Side-chain substitutions in an antibody against an Mtc1 family protein

The target was an Mtc1 family protein from Actinomycetes: MAWTWRFEKADGSETEPAVAPEEFPTQGDAESWIGEVWKELLEGGTDQVTLLDDGSKVYGPMSLHAQDGYEGENV

The starting antibody Fv, numbered sequentially along each chain, was: VH: QVQLVQSGAEVKKPGSSVKVSCKASGYSLSTSFMEWVRQAPGQGLEWMGIIFAPTQWTDYNQRFKGRVTITADESTSTAYMELSSLRSEDTAVYYCARYTYDHYPFIDLWGQGTLVTVSS VL: DIVMTQTPLSLSVTPGQPASISCRSSQSLLSSSGTNSLHWYLQKPGQSPQLLIYEASNRASGVPDRFSGSGSGTDFTLKISRVEAEDVGVYYCMQTRILPHTFGQGTKLEIK

Here is the predicted structure of the unmutated complex.
């Protein structure tokens, strides 16, 4: 039972992260971690991340790319 | 002092847009999510959307059908919510709210609210 | 979307008496780590909402111990052991388990 991130290319396919993946005991720990390492993940080829609770999607994909005028995916 | 200070009340005509600002002080926008919630007069709370300020990632309530845009400017410590194609039923108080993840993920801080009145 | 249902929608209480508010979710709010993403807020007249209880049962800083939360999964309860005049307002439950985040309809608490 662990909170994890799935690391993805822009097309949603899984990719190897530049930062060693971790398992987290809580959602807050996972969210704090992504806030700390998202730049290194982006620079290392991760385009987006999806938050999982024991393999079940909580939210995502969350793009690590900033874009002017970008709208949320569910609009 | 940690706080969220919103722009002042606005009166708008149907079909126009409104952009509400939310300035964070006492903390960095890059350390949390920001959410927007509205409340029509005499009604309950309605979630509008969320932004992860570092990457500008957003997710929106589909009930707004693409009319809502949430942005953040880390250099000014300010988040924005823009609602377009305004209708009279968009008359409400609009709140920004910090969704913290330092320990537990929940809203722990609310702005004072911004009344937007849509009338002809 | 997770639908949050509060009961009652209105509550009139004599000062010093207990109050109880129920919140039911259409899907479980329990994570694999044993936490419930259910939070309680109070909106006093003319004010912004303020956090009372996070993760079903934890009191926020500065909240009196007469407030308590309980429940897990889909059924949650907020209790006030002895209602005081300052407790008037509208109580909301909120889930943050999945997006979109959703609120209950609110329970208006009044003093008799």
């Amino acid at each position: 039972m662990a909170w994890t991130w799935r690391f993805e290319k822009a097309d949603g396919s899984e990719t190897e992260p530049a930062v060693a993946p971790e398992e987290f005991p809580t959602q807050g720990d996972a969210e704090s971690w992504i806030g700390e390492v998202w730049k290194e993940l982006l620079e290392g080829g991760t385009d987006q991340v999806t938050l999982l609770d024991d393999g079940s999607k909580v939210y995502g994909p969350m793009s690590l790319h900033a874009q002017d005028g970008y709208e949320g995916e569910n609009v | 002092q940690v706080q969220l200070v919103q722009s002042g009340a606005e009166v708008k005509k149907p079909g126009s847009s409104v952009k509400v600002s939310c300035k964070a002080s006492g903390y960095s926008l890059s350390t949390s999510f920001m959410e927007w919630v509205r409340q029509a007069p005499g009604q309950g709370l309605e979630w509008m959307g969320i932004i992860f300020a570092p990457t500008q990632w957003t997710d929106y309530n589909q009930r707004f059908k693409g009319r809502v845009t949430i942005t953040a400017d880390e250099s000014t410590s300010t988040a924005y919510m823009e609602l377009s194609s305004l209708r009279s039923e968009d008359t409400a108080v609009y709140y920004c709210a910090r969704y913290t993840y330092d320990h537990y993920p929940f809203i722990d801080l609310w702005g004072q609210g911004t009344l937007v009145t849509v009338s002809s | 979307d997770i639908v949050m249902t509060q009961t009652p929608l209105s509550l009139s209480v004599t000062p010093g008496q207990p109050a109880s508010i129920s919140c039911r979710s259409s899907q479980s709010l329990l994570s694999s780590s044993g936490t419930n993403s259910l939070h309680w807020y109070l909106q006093k007249p003319g004010q912004s909402p303020q956090l009372l209880i996070y993760e079903a049962s934890n009191r926020a800083s500065g909240v009196p111990d007469r407030f308590s939360g309980s429940g897990s999964g889909t059924d949650f309860t907020l209790k006030i052991s002895r209602v005081e005049a300052e407790d008037v307002g509208v109580y909301y439950c909120m889930q943050t388990r999945i997006l979109p985040h959703t609120f209950g309809q609110g329970t208006k608490l009044e003093i008799k």

All structures and outcomes described here were predicted rather than measured, and real binding may differ.

Round 1 tested heavy P54M in CDR-H2, where the proline rested against target Trp38. Against the starting design, the variant tied on predicted affinity. Methionine lay against the same tryptophan, while heavy Phe33 lost contact with target Met62. A longer nonpolar side chain apparently offered nothing extra, and the starting design remained the incumbent, the best so far.

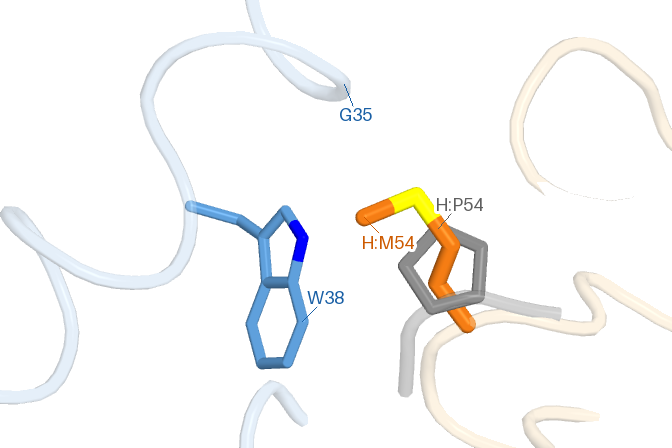
Heavy P54M is shown with the old side chain in gray, the new one in orange, and target Gly35 and Trp38 in blue. Each close-up shows one of several predicted models, with close polar atoms joined by dashes; a bond that most other predictions lack is treated as absent in the text.

In round 2, heavy D59E lengthened a CDR-H2 aspartate that hydrogen-bonded to target Asn74. Predicted binding after the substitution was about the same, so the incumbent stayed. Glutamate found no lasting partner on the target, which suggested that the bond to Asn74 had been worth little.

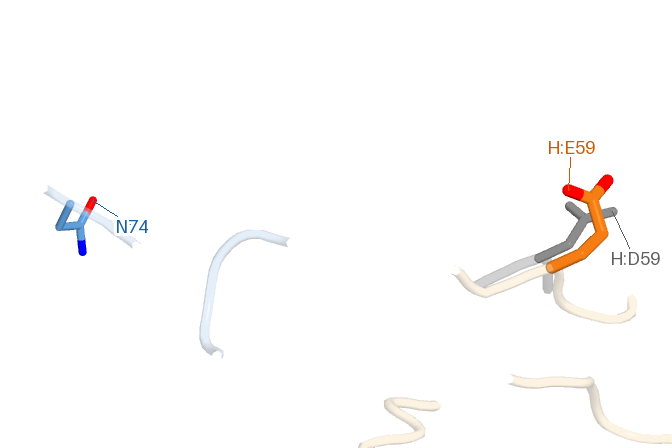
Heavy D59E is shown with target Asn74.

Round 3 introduced heavy Y99R in CDR-H3, replacing a tyrosine that hydrogen-bonded to target Gln27. The binder was predicted to outperform the incumbent. Arginine formed a salt bridge with Glu31 on the same target helix, and heavy Phe33 also settled against that glutamate. Exchanging a neutral hydrogen bond for a pair of opposite charges probably accounted for the gain. Y99R was carried forward.

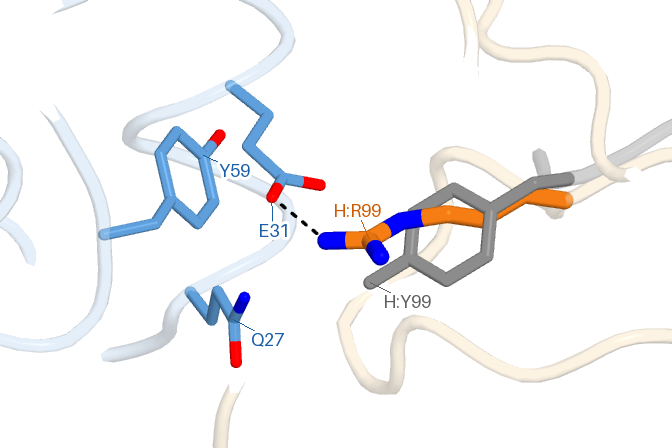
Heavy Y99R is shown with target Gln27, Glu31 and Tyr59.

Round 4 returned to the proline beside target Trp38 with heavy P54K. Against the incumbent, this variant won on computed affinity. The antibody shifted on the target, the lysine lay against target Gly35, and heavy Trp57 gained contact with target Tyr59. Because methionine had not helped here, the positive charge may have mattered more than length, as would suit an acidic target, although the lysine formed no salt bridge. The incumbent now carried heavy P54K+Y99R.

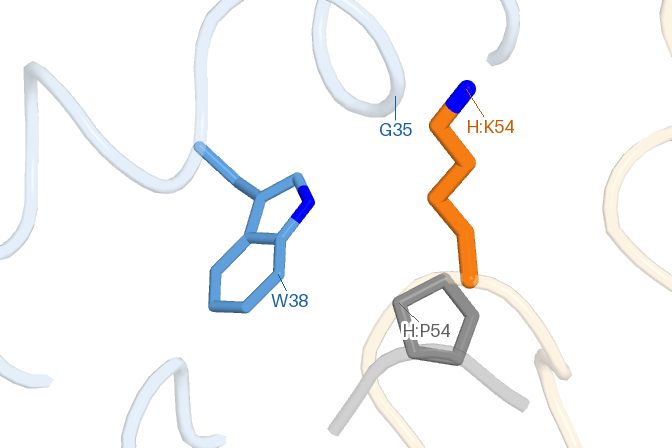
Heavy P54K is shown with target Gly35 and Trp38.

In round 5, heavy R99E reversed the charge of the residue paired with target Glu31. Modelled binding was weaker, and arginine was retained. Glutamate held no stable contact with the target, and the antibody moved so that heavy His103 touched target Thr26 and made backbone hydrogen bonds with target Gln27 and Gly28. These additions apparently could not offset losing the salt bridge and placing one acid near another.

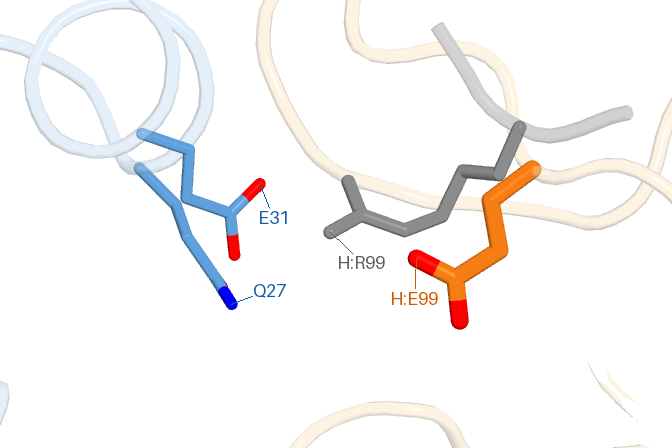
Heavy R99E is shown with target Gln27 and Glu31.

Round 6 replaced the same arginine, the partner of target Glu31, through heavy R99K. The binder was expected to perform like the incumbent, which was kept. Lysine preserved the salt bridge. Taken with the tyrosine and glutamate results, this implied that the position called for a positive charge more than for the particular shape of arginine.

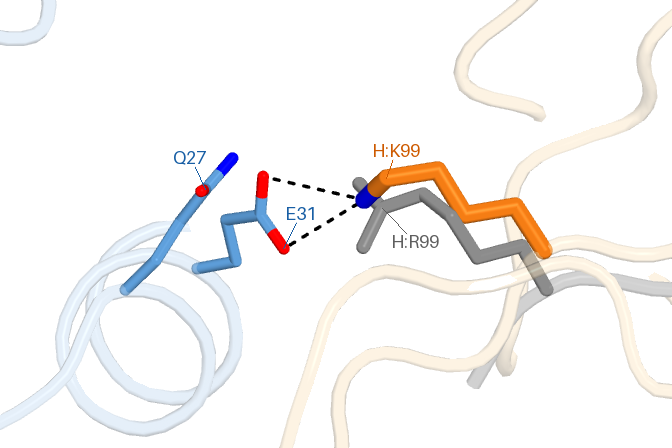
Heavy R99K is shown with target Gln27 and Glu31.

Round 7 moved to CDR-L3 with light I98F, where isoleucine only grazed target Lys57 and Val58. The variant tied with the incumbent on predicted affinity and was set aside. Phenylalanine was just as loosely engaged, and light Arg97 lost its close packing against target Asp53. There seemed to be no pocket here for a larger hydrophobic group to fill.

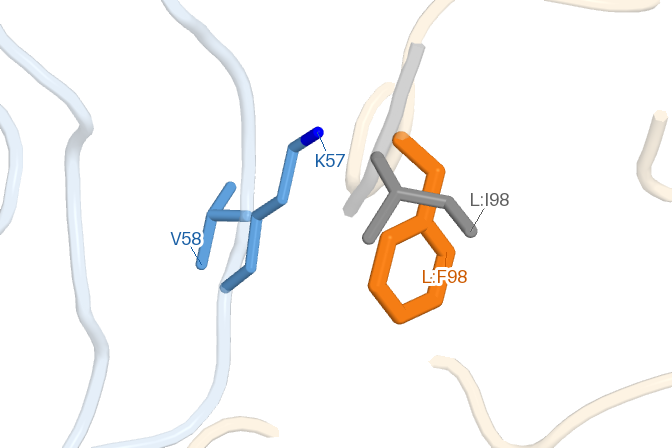
Light I98F is shown with target Lys57 and Val58.

Round 8 tested light S32K in CDR-L1. The serine hydrogen-bonded to target Asp53 through both backbone and side chain, and it touched target Asp54. Computed binding was far weaker, so serine stayed. Lysine kept the backbone bond, lay against both aspartates and hydrogen-bonded to target Ser56, but the side-chain bond to Asp53 was gone. Even beside acidic residues, a positive charge was apparently a poor substitute for a small, well-placed hydroxyl.

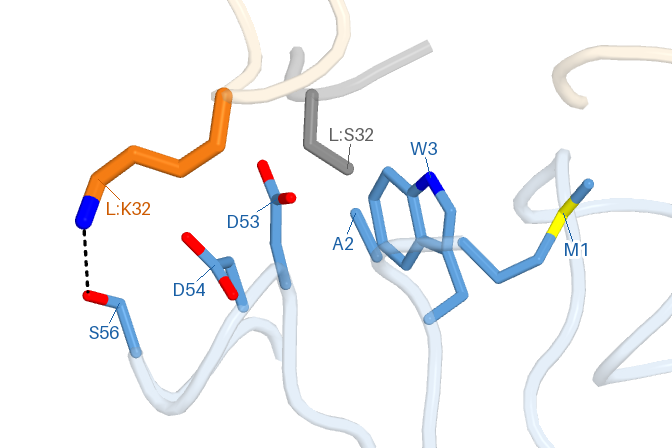
Light S32K is shown with target Trp3, Asp53, Asp54 and Ser56.

In round 9, light S31Y enlarged the neighboring serine, which lay against target Trp3. The binder was predicted to perform like the incumbent and was not adopted. Tyrosine touched target Trp3 and Asp53 and hydrogen-bonded to target Gln27, but the antibody shifted and light Arg97 lost its salt bridge to Asp53. The gains and losses may simply have cancelled.

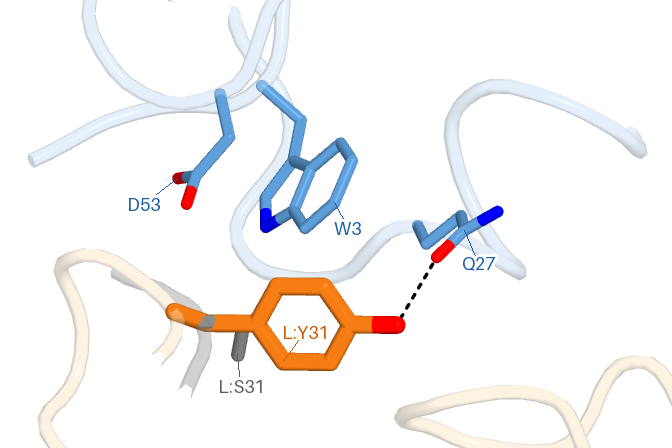
Light S31Y is shown with target Trp3, Gln27 and Asp53.

Round 10 applied heavy K54E to the lysine resting on target Gly35. Against the incumbent, the variant lost on modelled affinity and was dropped. This was despite glutamate both contacting target Trp38 and hydrogen-bonding to it. The order at this position ran from lysine through neutral proline and methionine down to glutamate, consistent with a general electrostatic preference of the acidic target.

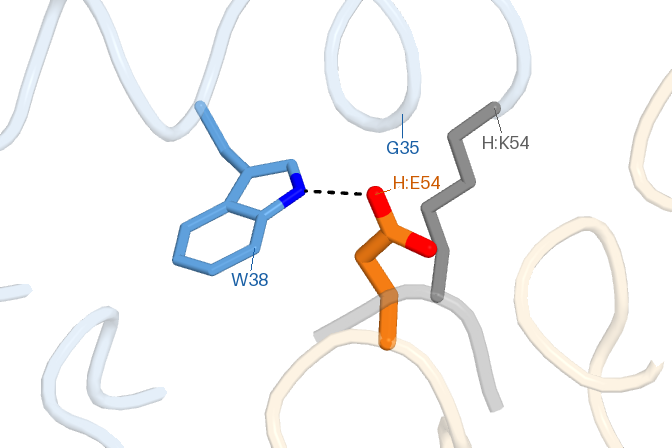
Heavy K54E is shown with target Gly35 and Trp38.

Round 11 examined light S33N in CDR-L1, where serine made only glancing contact with target Met1, Trp3, Pro25 and Thr26. Predicted binding was essentially unchanged, and so was the incumbent. Asparagine hydrogen-bonded to the backbone of target Pro25. Such a bond often replaces one to water, which may explain why either small polar residue served.

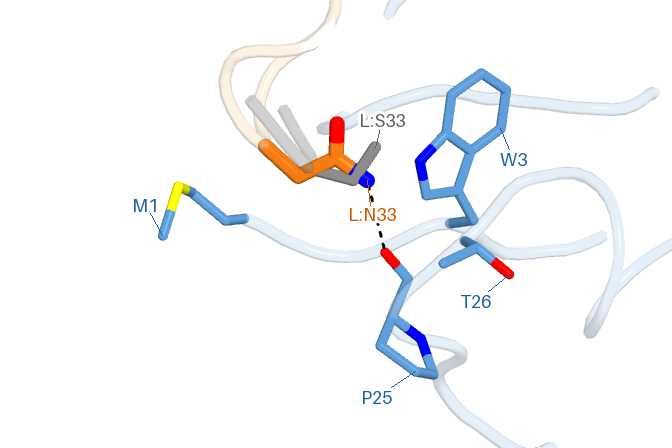
Light S33N is shown with target Met1, Trp3, Pro25 and Thr26.

In round 12, light S32I replaced the serine that bonded to target Asp53 and touched Asp54. The binder was predicted to underperform the incumbent by a wide margin and was discarded. Like lysine, isoleucine kept the backbone bond and contacted both aspartates but lost the side-chain bond to Asp53. Heavy Tyr101 also parted from target Ser32, and new heavy-chain contacts elsewhere did not compensate. Similar results from such different replacements pointed to the serine's hydroxyl, its small size, or both.

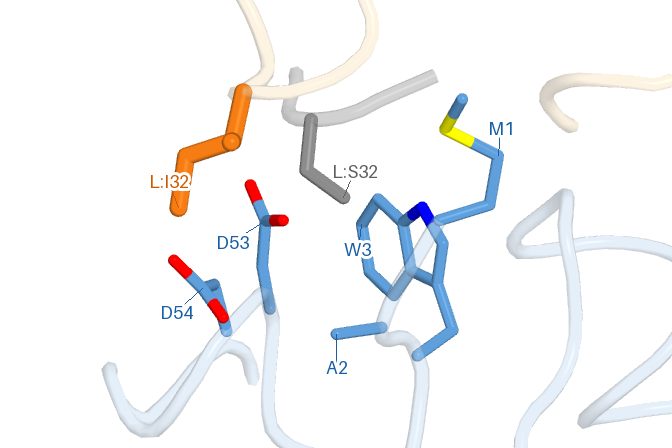
Light S32I is shown with target Trp3, Asp53 and Asp54.

Round 13 tried light I98N at the isoleucine that skimmed target Lys57 and Val58. On computed affinity the variant tied with the incumbent, which stayed in place. Asparagine added a hydrogen bond to the backbone of target Val58. With aliphatic, aromatic and polar residues all faring alike, this side chain seemed to contribute little.

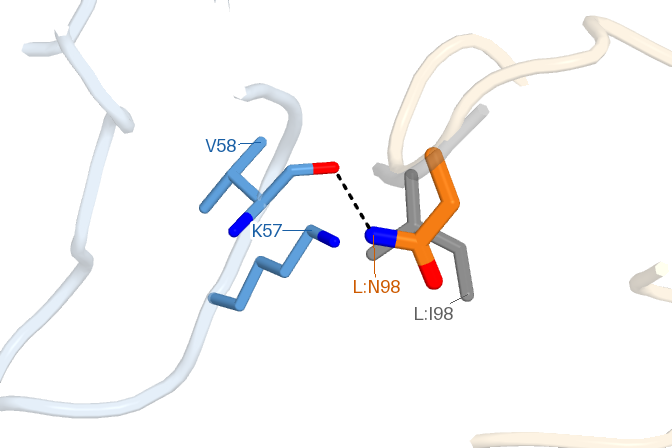
Light I98N is shown with target Lys57 and Val58.

In round 14, heavy F33Y added a hydroxyl to the CDR-H1 ring that leaned on target Glu31. Binding was predicted to be weaker, and phenylalanine was kept. Tyrosine retained the contact and also touched and hydrogen-bonded to target Tyr59, so the contacts did not explain the loss. The cost of stripping water from the hydroxyl was one possibility.

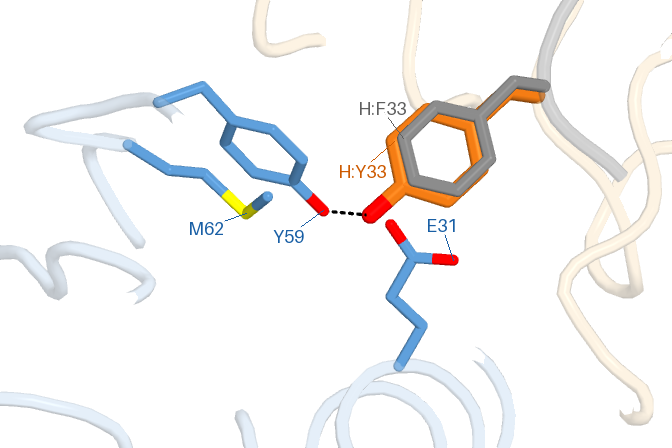
Heavy F33Y is shown with target Glu31, Tyr59 and Met62.

Round 15 tested heavy T58H at a CDR-H2 threonine that had no persistent contact with the target. In the prediction, the binder underperformed the incumbent, so threonine remained. Histidine did not engage the target either. The contacts therefore offered no explanation, though the threonine may have helped support the shape of its loop.

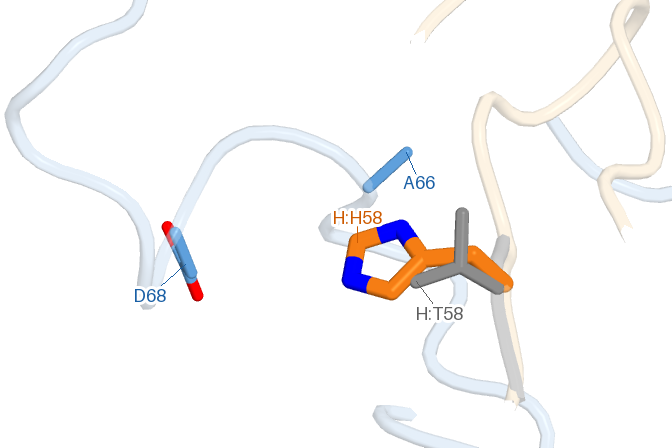
Heavy T58H is shown with target Ala66 and Asp68.

Round 16 made light L99T in CDR-L3, where leucine sat against target Tyr59. The variant lost to the incumbent on predicted affinity and was not kept. Threonine still touched Tyr59 and gained a backbone hydrogen bond with target Val58, but the antibody repositioned and heavy Phe52 came away from target Ile34 and Met62. The larger, nonpolar leucine may have maintained an orientation that let both chains make their hydrophobic contacts.

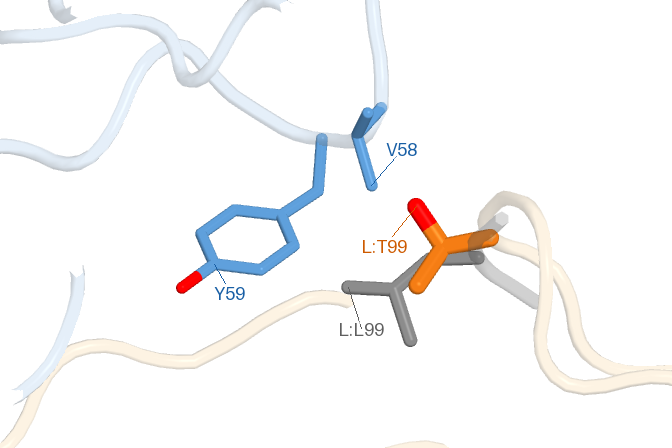
Light L99T is shown with target Val58 and Tyr59.

In round 17, light R97E replaced the CDR-L3 arginine that lay against target Asp53 and formed a salt bridge with it. Modelled binding was far weaker, and the incumbent stood. Glutamate put a negative charge close to Asp53, and the antibody shifted. Since light S31Y had lost the same bridge at no net cost, repulsion probably contributed to this large penalty.

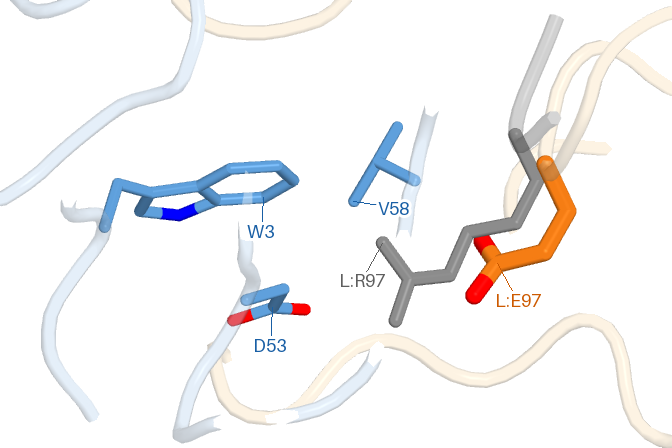
Light R97E is shown with target Trp3, Asp53 and Val58.

Round 18 introduced heavy T55I in CDR-H2, where threonine touched target Trp38. The binder was predicted to outperform the incumbent, and the substitution was kept. Isoleucine reached target Ile34 and Met62 as well as Trp38, although heavy Trp57 lost its hydrogen bond to the backbone of target Pro61. A similarly branched but wholly nonpolar side chain probably suited this hydrophobic patch better.

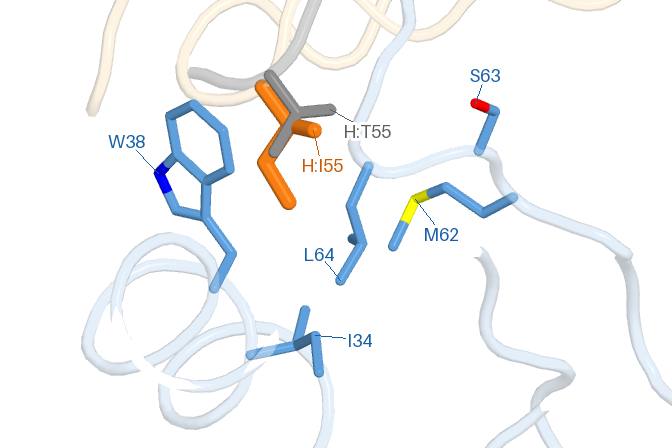
Heavy T55I is shown with target Ile34, Trp38, Met62, Ser63 and Leu64.

The best design overall carried heavy P54K+T55I+Y99R and was predicted to bind far better than the starting antibody, with a confidently modelled interface. Its sequence was: VH: QVQLVQSGAEVKKPGSSVKVSCKASGYSLSTSFMEWVRQAPGQGLEWMGIIFAKIQWTDYNQRFKGRVTITADESTSTAYMELSSLRSEDTAVYYCARRTYDHYPFIDLWGQGTLVTVSS VL: DIVMTQTPLSLSVTPGQPASISCRSSQSLLSSSGTNSLHWYLQKPGQSPQLLIYEASNRASGVPDRFSGSGSGTDFTLKISRVEAEDVGVYYCMQTRILPHTFGQGTKLEIK

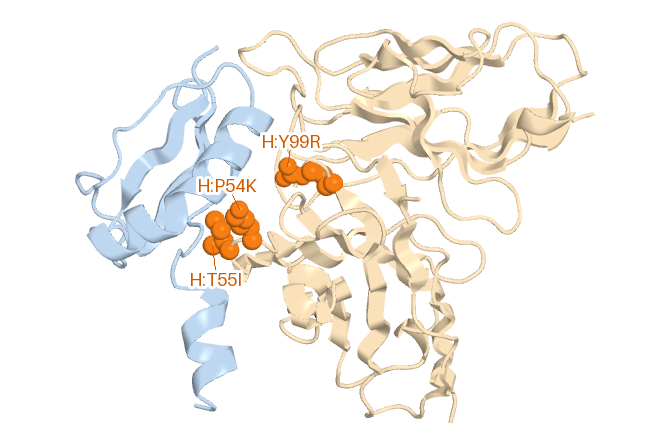
The whole final complex is shown with the target in pale blue, the binder in pale orange and the side chains that differ from the start as orange spheres.

The predictions favored a binder that met two acidic residues of the target with matching chemistry. Target Glu31 called for arginine or lysine at heavy 99, while target Asp53 was best served by arginine at light 97 and the small hydroxyl of light Ser32. They also favored lysine at heavy 54 and nonpolar cover for target Ile34, Trp38, Tyr59 and Met62. That cover came from heavy Ile55 and light Leu99, together with heavy Phe52 and Trp57, which were never varied.

Light positions 31, 33 and 98 tolerated the substitutions tried. The predictions argued against acidic residues at heavy 54, heavy 99 and especially light 97, and strongly against bulky replacements at light 32. They also disfavored threonine at light 99, tyrosine at heavy 33 and histidine at heavy 58. An extra hydrogen bond was a poor guide to predicted affinity, whose gains accompanied complementary charge and fuller hydrophobic packing.